Q: What are the two sequences?

A: The target is ribonuclease P protein component 2 from Archaeoglobales: MKRLPPSLRHRKRYIAFRIIGLRTSDRTSDQSENIKKVAHKLMENLISLFGEVGLTNSSVWIEYMENEYGIIRCSNESLDKVMIAFSLISEIDGVKVLPITLGVSGTIKRCKMKYLKGGVESANATDGL

The starting binder is a nanobody: QVQLVESGGGSVQAGGSLRLSCAASGYSLRNILLGWFRQAPGKEREGVAALIGGDGDTYYADSVKGRFTVSLDNAKNTVYLQMNSLKPEDTALYYCAAVFGVSYLRLNPKLYLYWGQGTQVTVSA

Predicted complex (target, then binder):
Amino acid sequence: MKRLPPSLRHRKRYIAFRIIGLRTSDRTSDQSENIKKVAHKLMENLISLFGEVGLTNSSVWIEYMENEYGIIRCSNESLDKVMIAFSLISEIDGVKVLPITLGVSGTIKRCKMKYLKGGVESANATDGL
Amino acid sequence: QVQLVESGGGSVQAGGSLRLSCAASGYSLRNILLGWFRQAPGKEREGVAALIGGDGDTYYADSVKGRFTVSLDNAKNTVYLQMNSLKPEDTALYYCAAVFGVSYLRLNPKLYLYWGQGTQVTVSA
Repeated sequence: MKRLPPSLRHRKRYIAFRIIGLRTSDRTSDQSENIKKVAHKLMENLISLFGEVGLTNSSVWIEYMENEYGIIRCSNESLDKVMIAFSLISEIDGVKVLPITLGVSGTIKRCKMKYLKGGVESANATDGL
Repeated sequence: QVQLVESGGGSVQAGGSLRLSCAASGYSLRNILLGWFRQAPGKEREGVAALIGGDGDTYYADSVKGRFTVSLDNAKNTVYLQMNSLKPEDTALYYCAAVFGVSYLRLNPKLYLYWGQGTQVTVSA
């Protein structure tokens, strides 16, 4: 078979990430520049590895990014491809960076609580699912 | 690489209408945030409207809400800004802009990577 139910094929996944080494010296300027540069690098890697169809099928969006942390939204079927493309981001503006996947969730709210807010502020008793 | 070309600017009396067009070439618009920005003389560039490619969701600055409408024609890879009930305060150089894969801070010009050349809109009292 190969035909998935429509709801499964359009299901979203949220990837919490950190990119160590991002330049953050100018708070407001660096935030906007970092967001668009990370999104662009991710697009380039997806095209390079999986073609324009791979990019389109990924439905990839940066939903949130602050300092070195962020959340990528993508289609369920492209999760592994998006994580590979993200892991291959090795430099931004010629400066070496280290991308790290922190975790994956089915909603942005849970993603923030489990991997960003919970990982930054609390020890995690509320992370049990 | 995305290239953007605006057209449709001009002069109009207050209360009139104009429709700006932005022809995009390059990648599919499905993963691109598209925005309209404007800059009046002596002022900073400000966000006017934005559209999320694929979803079609739209966002507007409070100053234009109810008067301006952004839309996308996927077949022509063209985004439009329909501007109704124009006021002298709408006089500005209008830019089309795009960025891949970003879905928040939609009216912040610093988020956008690709820019058109701009088209002038002048609204007479």

Numbering runs sequentially along each chain, without an antibody scheme. Every structure and outcome here is computed, and none is measured.

Q: Where does the nanobody sit?

A: It covers helical target residues, including I35, K36, M43 and L55, and a strand running from W61 to M65. Its CDR3 loop pairs backbone to backbone with target I62, with CDR1 and CDR2 alongside. Each swap changes the nanobody and is compared with the working design, the best so far.

Q: What happens with L111Q, where a CDR3 leucine rests against target I35?

A: The mutant is predicted to bind more weakly, and it is dropped. It has no reliable pose, so its contacts are unknown. A polar amide is probably a poorer partner for isoleucine.

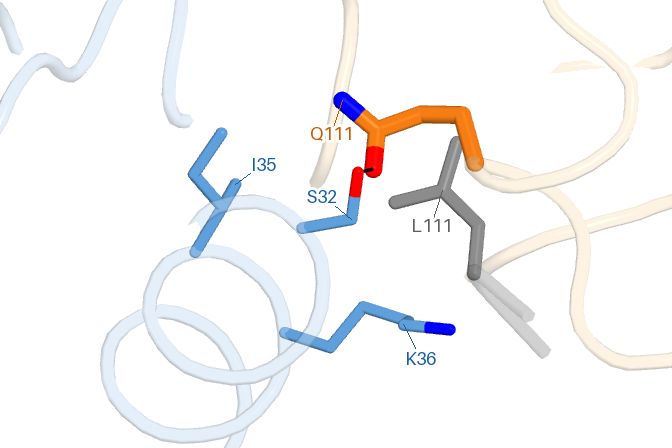
L111Q near target S32, I35 and K36, with the old side chain gray, the new one orange and target residues blue. Throughout, dashed lines are the polar contacts of just the one model drawn; the description keeps to bonds found in a majority of the models.

Q: N31 in CDR1 only grazes target L55, T56, S59, V60 and W61. What does N31D do?

A: It brings a large predicted loss, and no placement is trustworthy. A negative charge may be costly beside these uncharged residues.

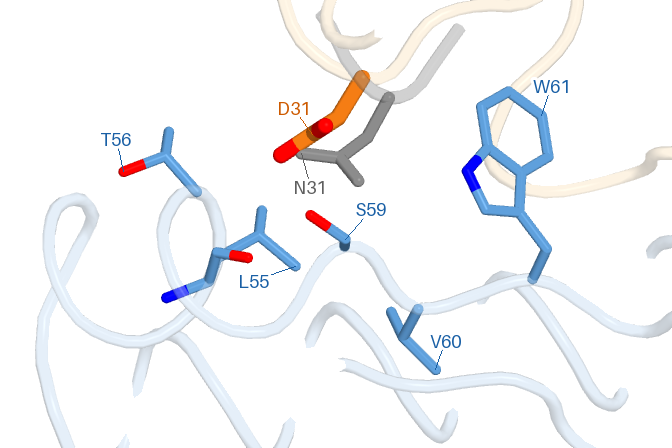
N31D with target L55, T56, S59, V60 and W61.

Q: And V99I, where CDR3 leans on target K36?

A: The calculation favors it, and it becomes the working design. I99 keeps that contact, and binder L113 now meets K36 too. The extra carbon may improve packing around the lysine's hydrocarbon stem.

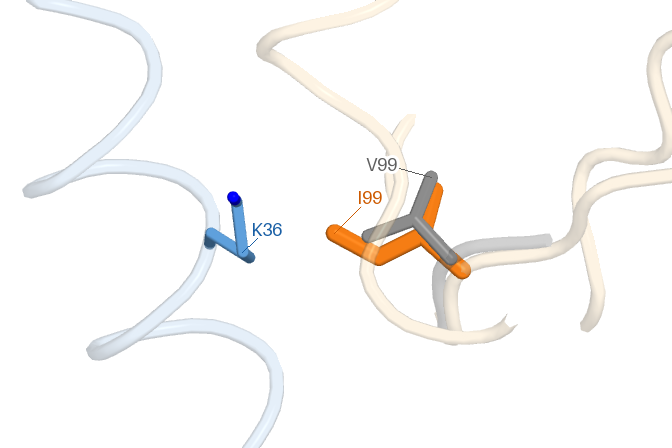
V99I beside target K36.

Q: F100 in CDR3 lies against target M43, L55 and V60. How does F100V fare?

A: It is computed to be strongly unfavorable, so F100 stays. Valine reaches only M43. Binder D55 gains a salt bridge to target K12, but binder N108, K110 and L111 lose contacts with target S32, K36 and I35. Valine seems too short to span this hydrophobic patch.

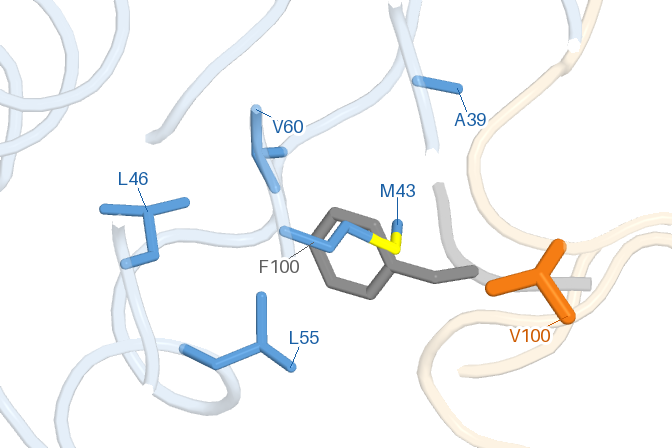
F100V with target A39, M43, L46, L55 and V60.

Q: What about K110Y? This CDR3 lysine makes a salt bridge to target D30 and a backbone hydrogen bond to target K36.

A: Predicted binding is much weaker, and the swap is discarded. Tyrosine keeps the backbone bond and touches target S29, but gives up the salt bridge. A bulky ring may suit this polar edge poorly.

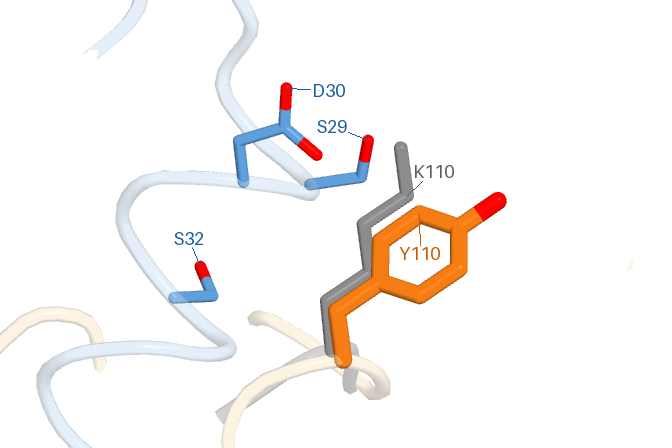
K110Y near target S29, D30 and S32.

Q: Suppose K110N comes together with I52N, whose CDR2 isoleucine touches target W61?

A: The pair is a predicted gain, and both swaps are carried forward. N52 still meets W61, and N110 keeps the backbone bond. The salt bridge goes, as does the bond from binder N108 to target S32, so that bridge appears dispensable. The contacts don't explain the gain, and neither swap can be credited alone.

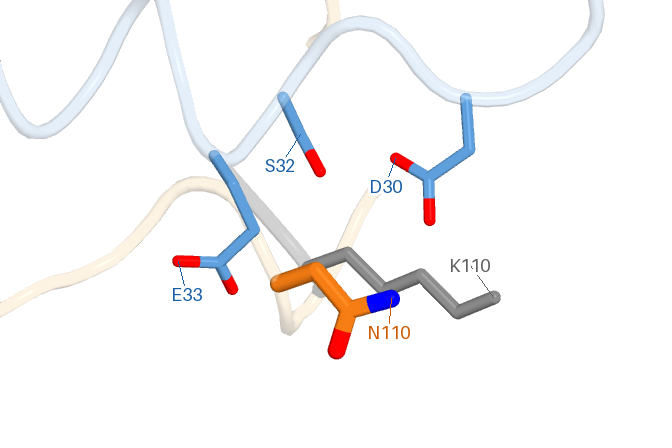
K110N with target D30, S32 and E33.

Q: Y27 in CDR1 covers target M43, I47 and E52, while N52 sits on W61. What follows from Y27L with N52V?

A: The calculation strongly disfavors the pair, and neither is kept. L27 makes no lasting contact, while V52 stays on W61. Binder D55 gains a salt bridge to target R73, and binder L107 touches target L129. Losing the tyrosine's broad surface could hurt, but this mutant cannot separate the swaps.

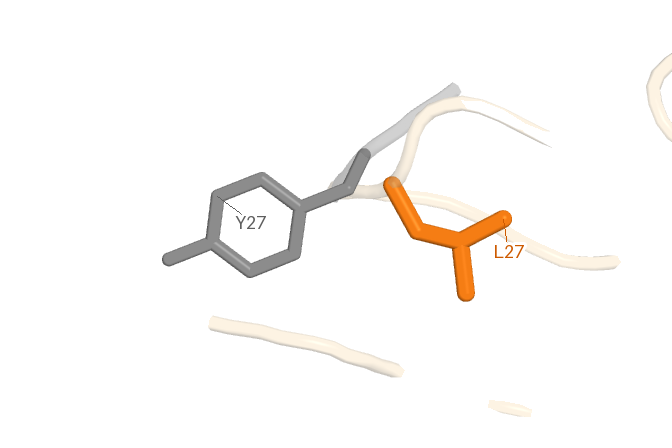
Y27L, with the old binder laid onto the new pose and no target residue close enough to draw.

Q: How does N31L do, replacing the asparagine that brushes target L55, T56 and S59 through W61?

A: It is predicted to bind far more weakly, so N31 remains. Leucine settles against T56, and binder Y104 loses its contact with target I62. A small neutral amide may fit better in this version of the loop, though the contacts say little about why.

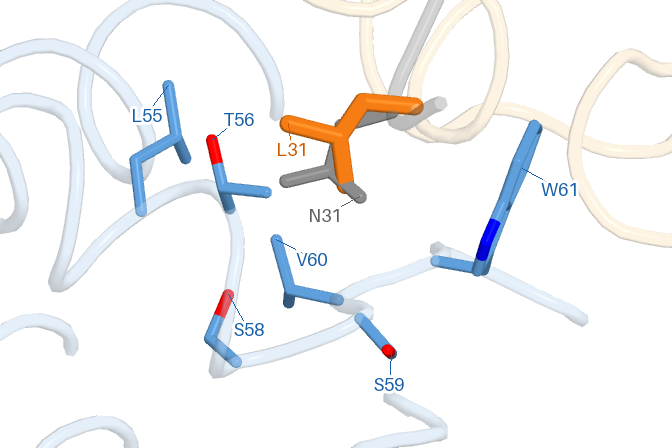
N31L with target L55, T56, S58, S59, V60 and W61.

Q: What does N52V do alone, at that contact with target W61?

A: A large predicted loss rules it out. Valine still touches W61, binder D55 gains salt bridges to target K12 and R73, and binder N31 bonds to the backbone of target V60. However, binder Y27, F100 and Y104 lose target I47, L55 and I62, respectively. Valine may shift how the loops sit. This swap alone could account for the previous pair's loss, leaving the effect of Y27L uncertain.

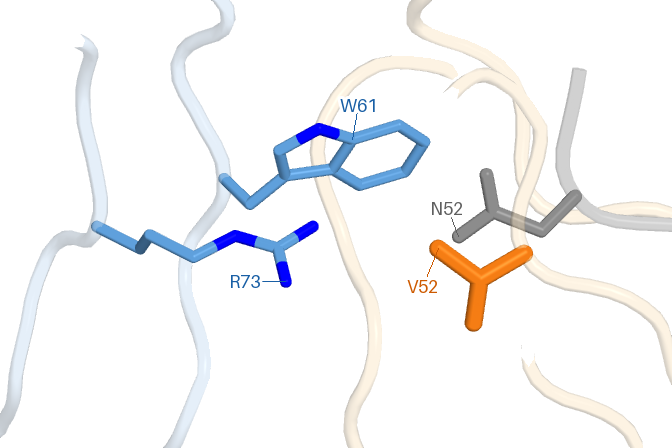
N52V beside target W61 and R73.

Q: And I99G, at the isoleucine resting on target K36?

A: It is computed to be highly unfavorable, with no dependable pose, and I99 stays. The order of isoleucine, valine, then glycine suggests that hydrophobic bulk helps here. Glycine may also loosen CDR3.

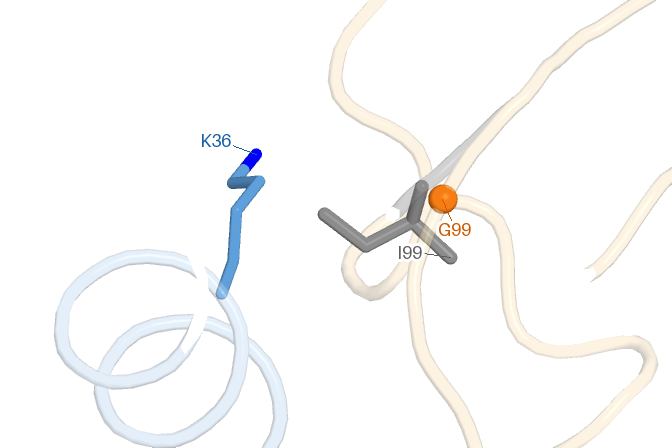
I99G near target K36, with the mutant laid onto the earlier design's pose.

Q: V102 in CDR3 contacts target I35. What comes of V102F?

A: Much weaker binding is predicted, and valine is retained. The mutant's placement is too uncertain to read. The ring may be too large so close to where the two backbones pair.

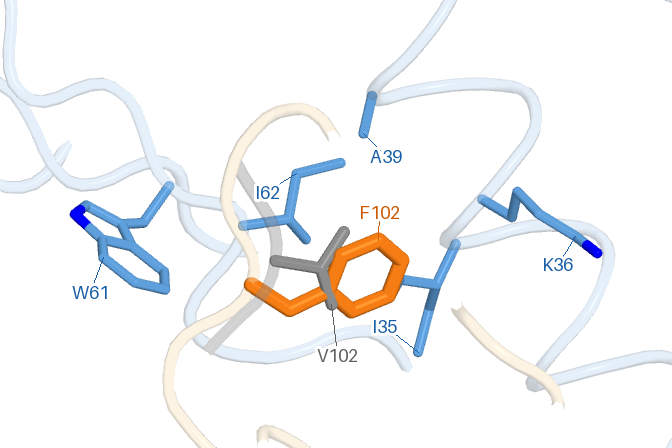
V102F with target I35, K36, A39, W61 and I62.

Q: Binder I32 in CDR1 hardly reaches target W61. What about I32F?

A: This mutant is predicted to bind more tightly and becomes the working design. F32 lies against target M43, and binder Y27 gains target L55. Binder N31 now hydrogen-bonds to target S58 and the backbone of S59. The ring probably extends the hydrophobic contact and helps seat CDR1.

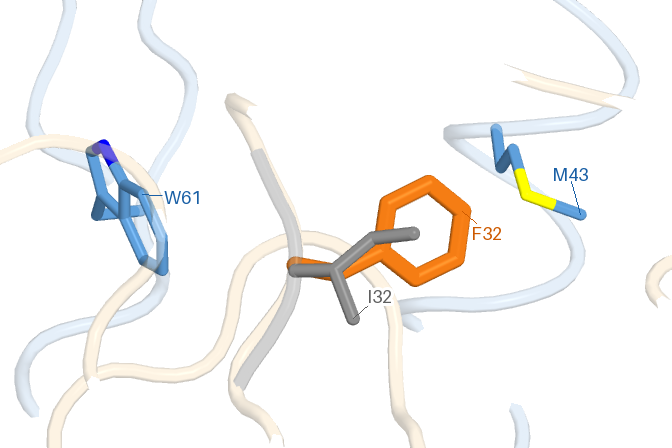
I32F with target M43 and W61.

Q: F100 now touches target M43, L46, L55 and V60, and G101 pairs with the backbone of target I62. How do F100Y and G101F fare together?

A: They are heavily disfavored by the calculation and set aside. F101 keeps the backbone bond and occupies the old F100 patch plus target L42, while Y100 retains only M43. The contacts Y27 and N31 just gained disappear. Two rings may compete for one space, but neither swap is isolated.

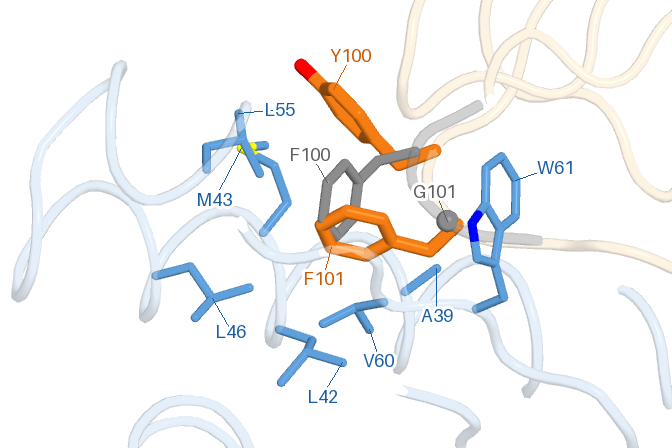
F100Y and G101F with target A39, L42, M43, L46, L55, V60 and W61.

Q: What does G26L do, where CDR1 just skims target E52?

A: The prediction is essentially unchanged, and G26 stays. Leucine finds no stable partner, and binder N31 loses its contact with target W61. Position 26 seems peripheral.

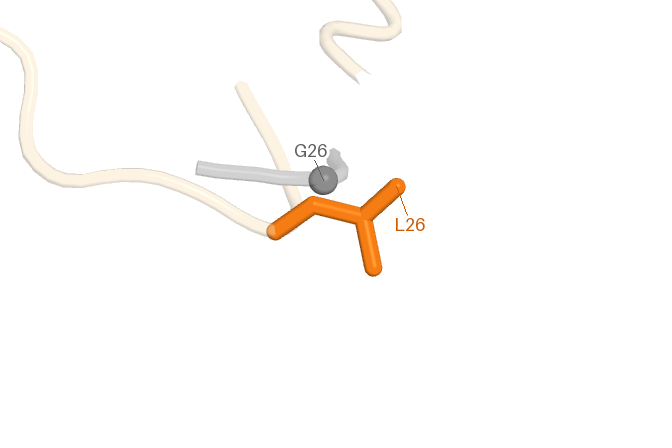
G26L, with no target residue close enough to draw.

Q: With F32 present, N31 bonds to target S58 and the backbones of S59 and V60, and touches S59 and W61. What does N31L do here?

A: It is computed to be about neutral, so the working design stands. Leucine trades those bonds for packing against target L55 and T56. Binder N108 and L111 gain contacts with target S32, while binder Y104 again loses I62. The same swap was a large predicted loss before I32F, so F32 may steady the loop enough to accept either residue.

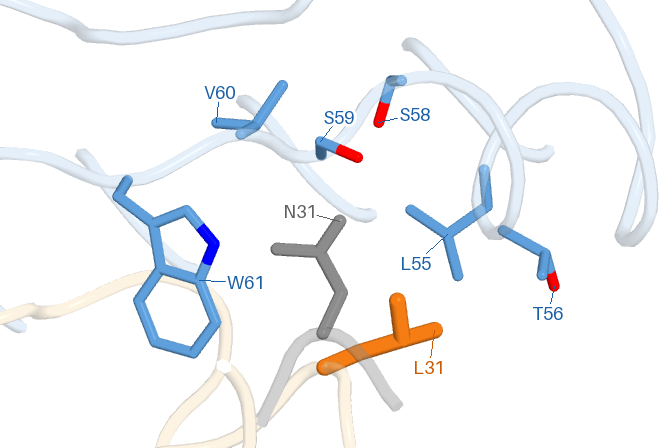
N31L with target L55, T56, S58, S59, V60 and W61.

Q: Which design is best overall?

A: The one carrying I32F, I52N, V99I and K110N, a large predicted gain over the start, with a confidently modelled interface: QVQLVESGGGSVQAGGSLRLSCAASGYSLRNFLLGWFRQAPGKEREGVAALNGGDGDTYYADSVKGRFTVSLDNAKNTVYLQMNSLKPEDTALYYCAAIFGVSYLRLNPNLYLYWGQGTQVTVSA

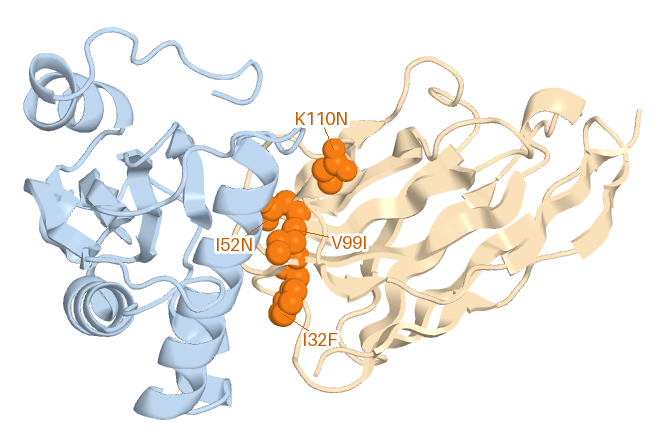
The final complex, with the target pale blue, the binder pale orange and side chains that differ from the start as orange spheres.

Q: What does this target want from a binder?

A: The predictions favor hydrophobic cover for target M43, L46, L55 and V60, supplied by phenylalanines at binder 32 and 100, with Y27 alongside. They favor aliphatic side chains against target I35 and K36: isoleucine at binder 99, valine at 102 and leucine at 111. Binder G101 and S103 pair with the backbone of target I62, and Y104 lies along that strand, though none of these three is changed alone. Asparagines at binder 52 and 110 are favored as a pair, and 31 accepts asparagine or, with F32 present, leucine.

The predictions argue against shrinking 99 or 100, adding rings at 102 or 110, and combining Y100 with F101. They also disfavor aspartate at 31, valine at 52 and glutamine at 111. Extra salt bridges do not appear to make up for lost hydrophobic packing.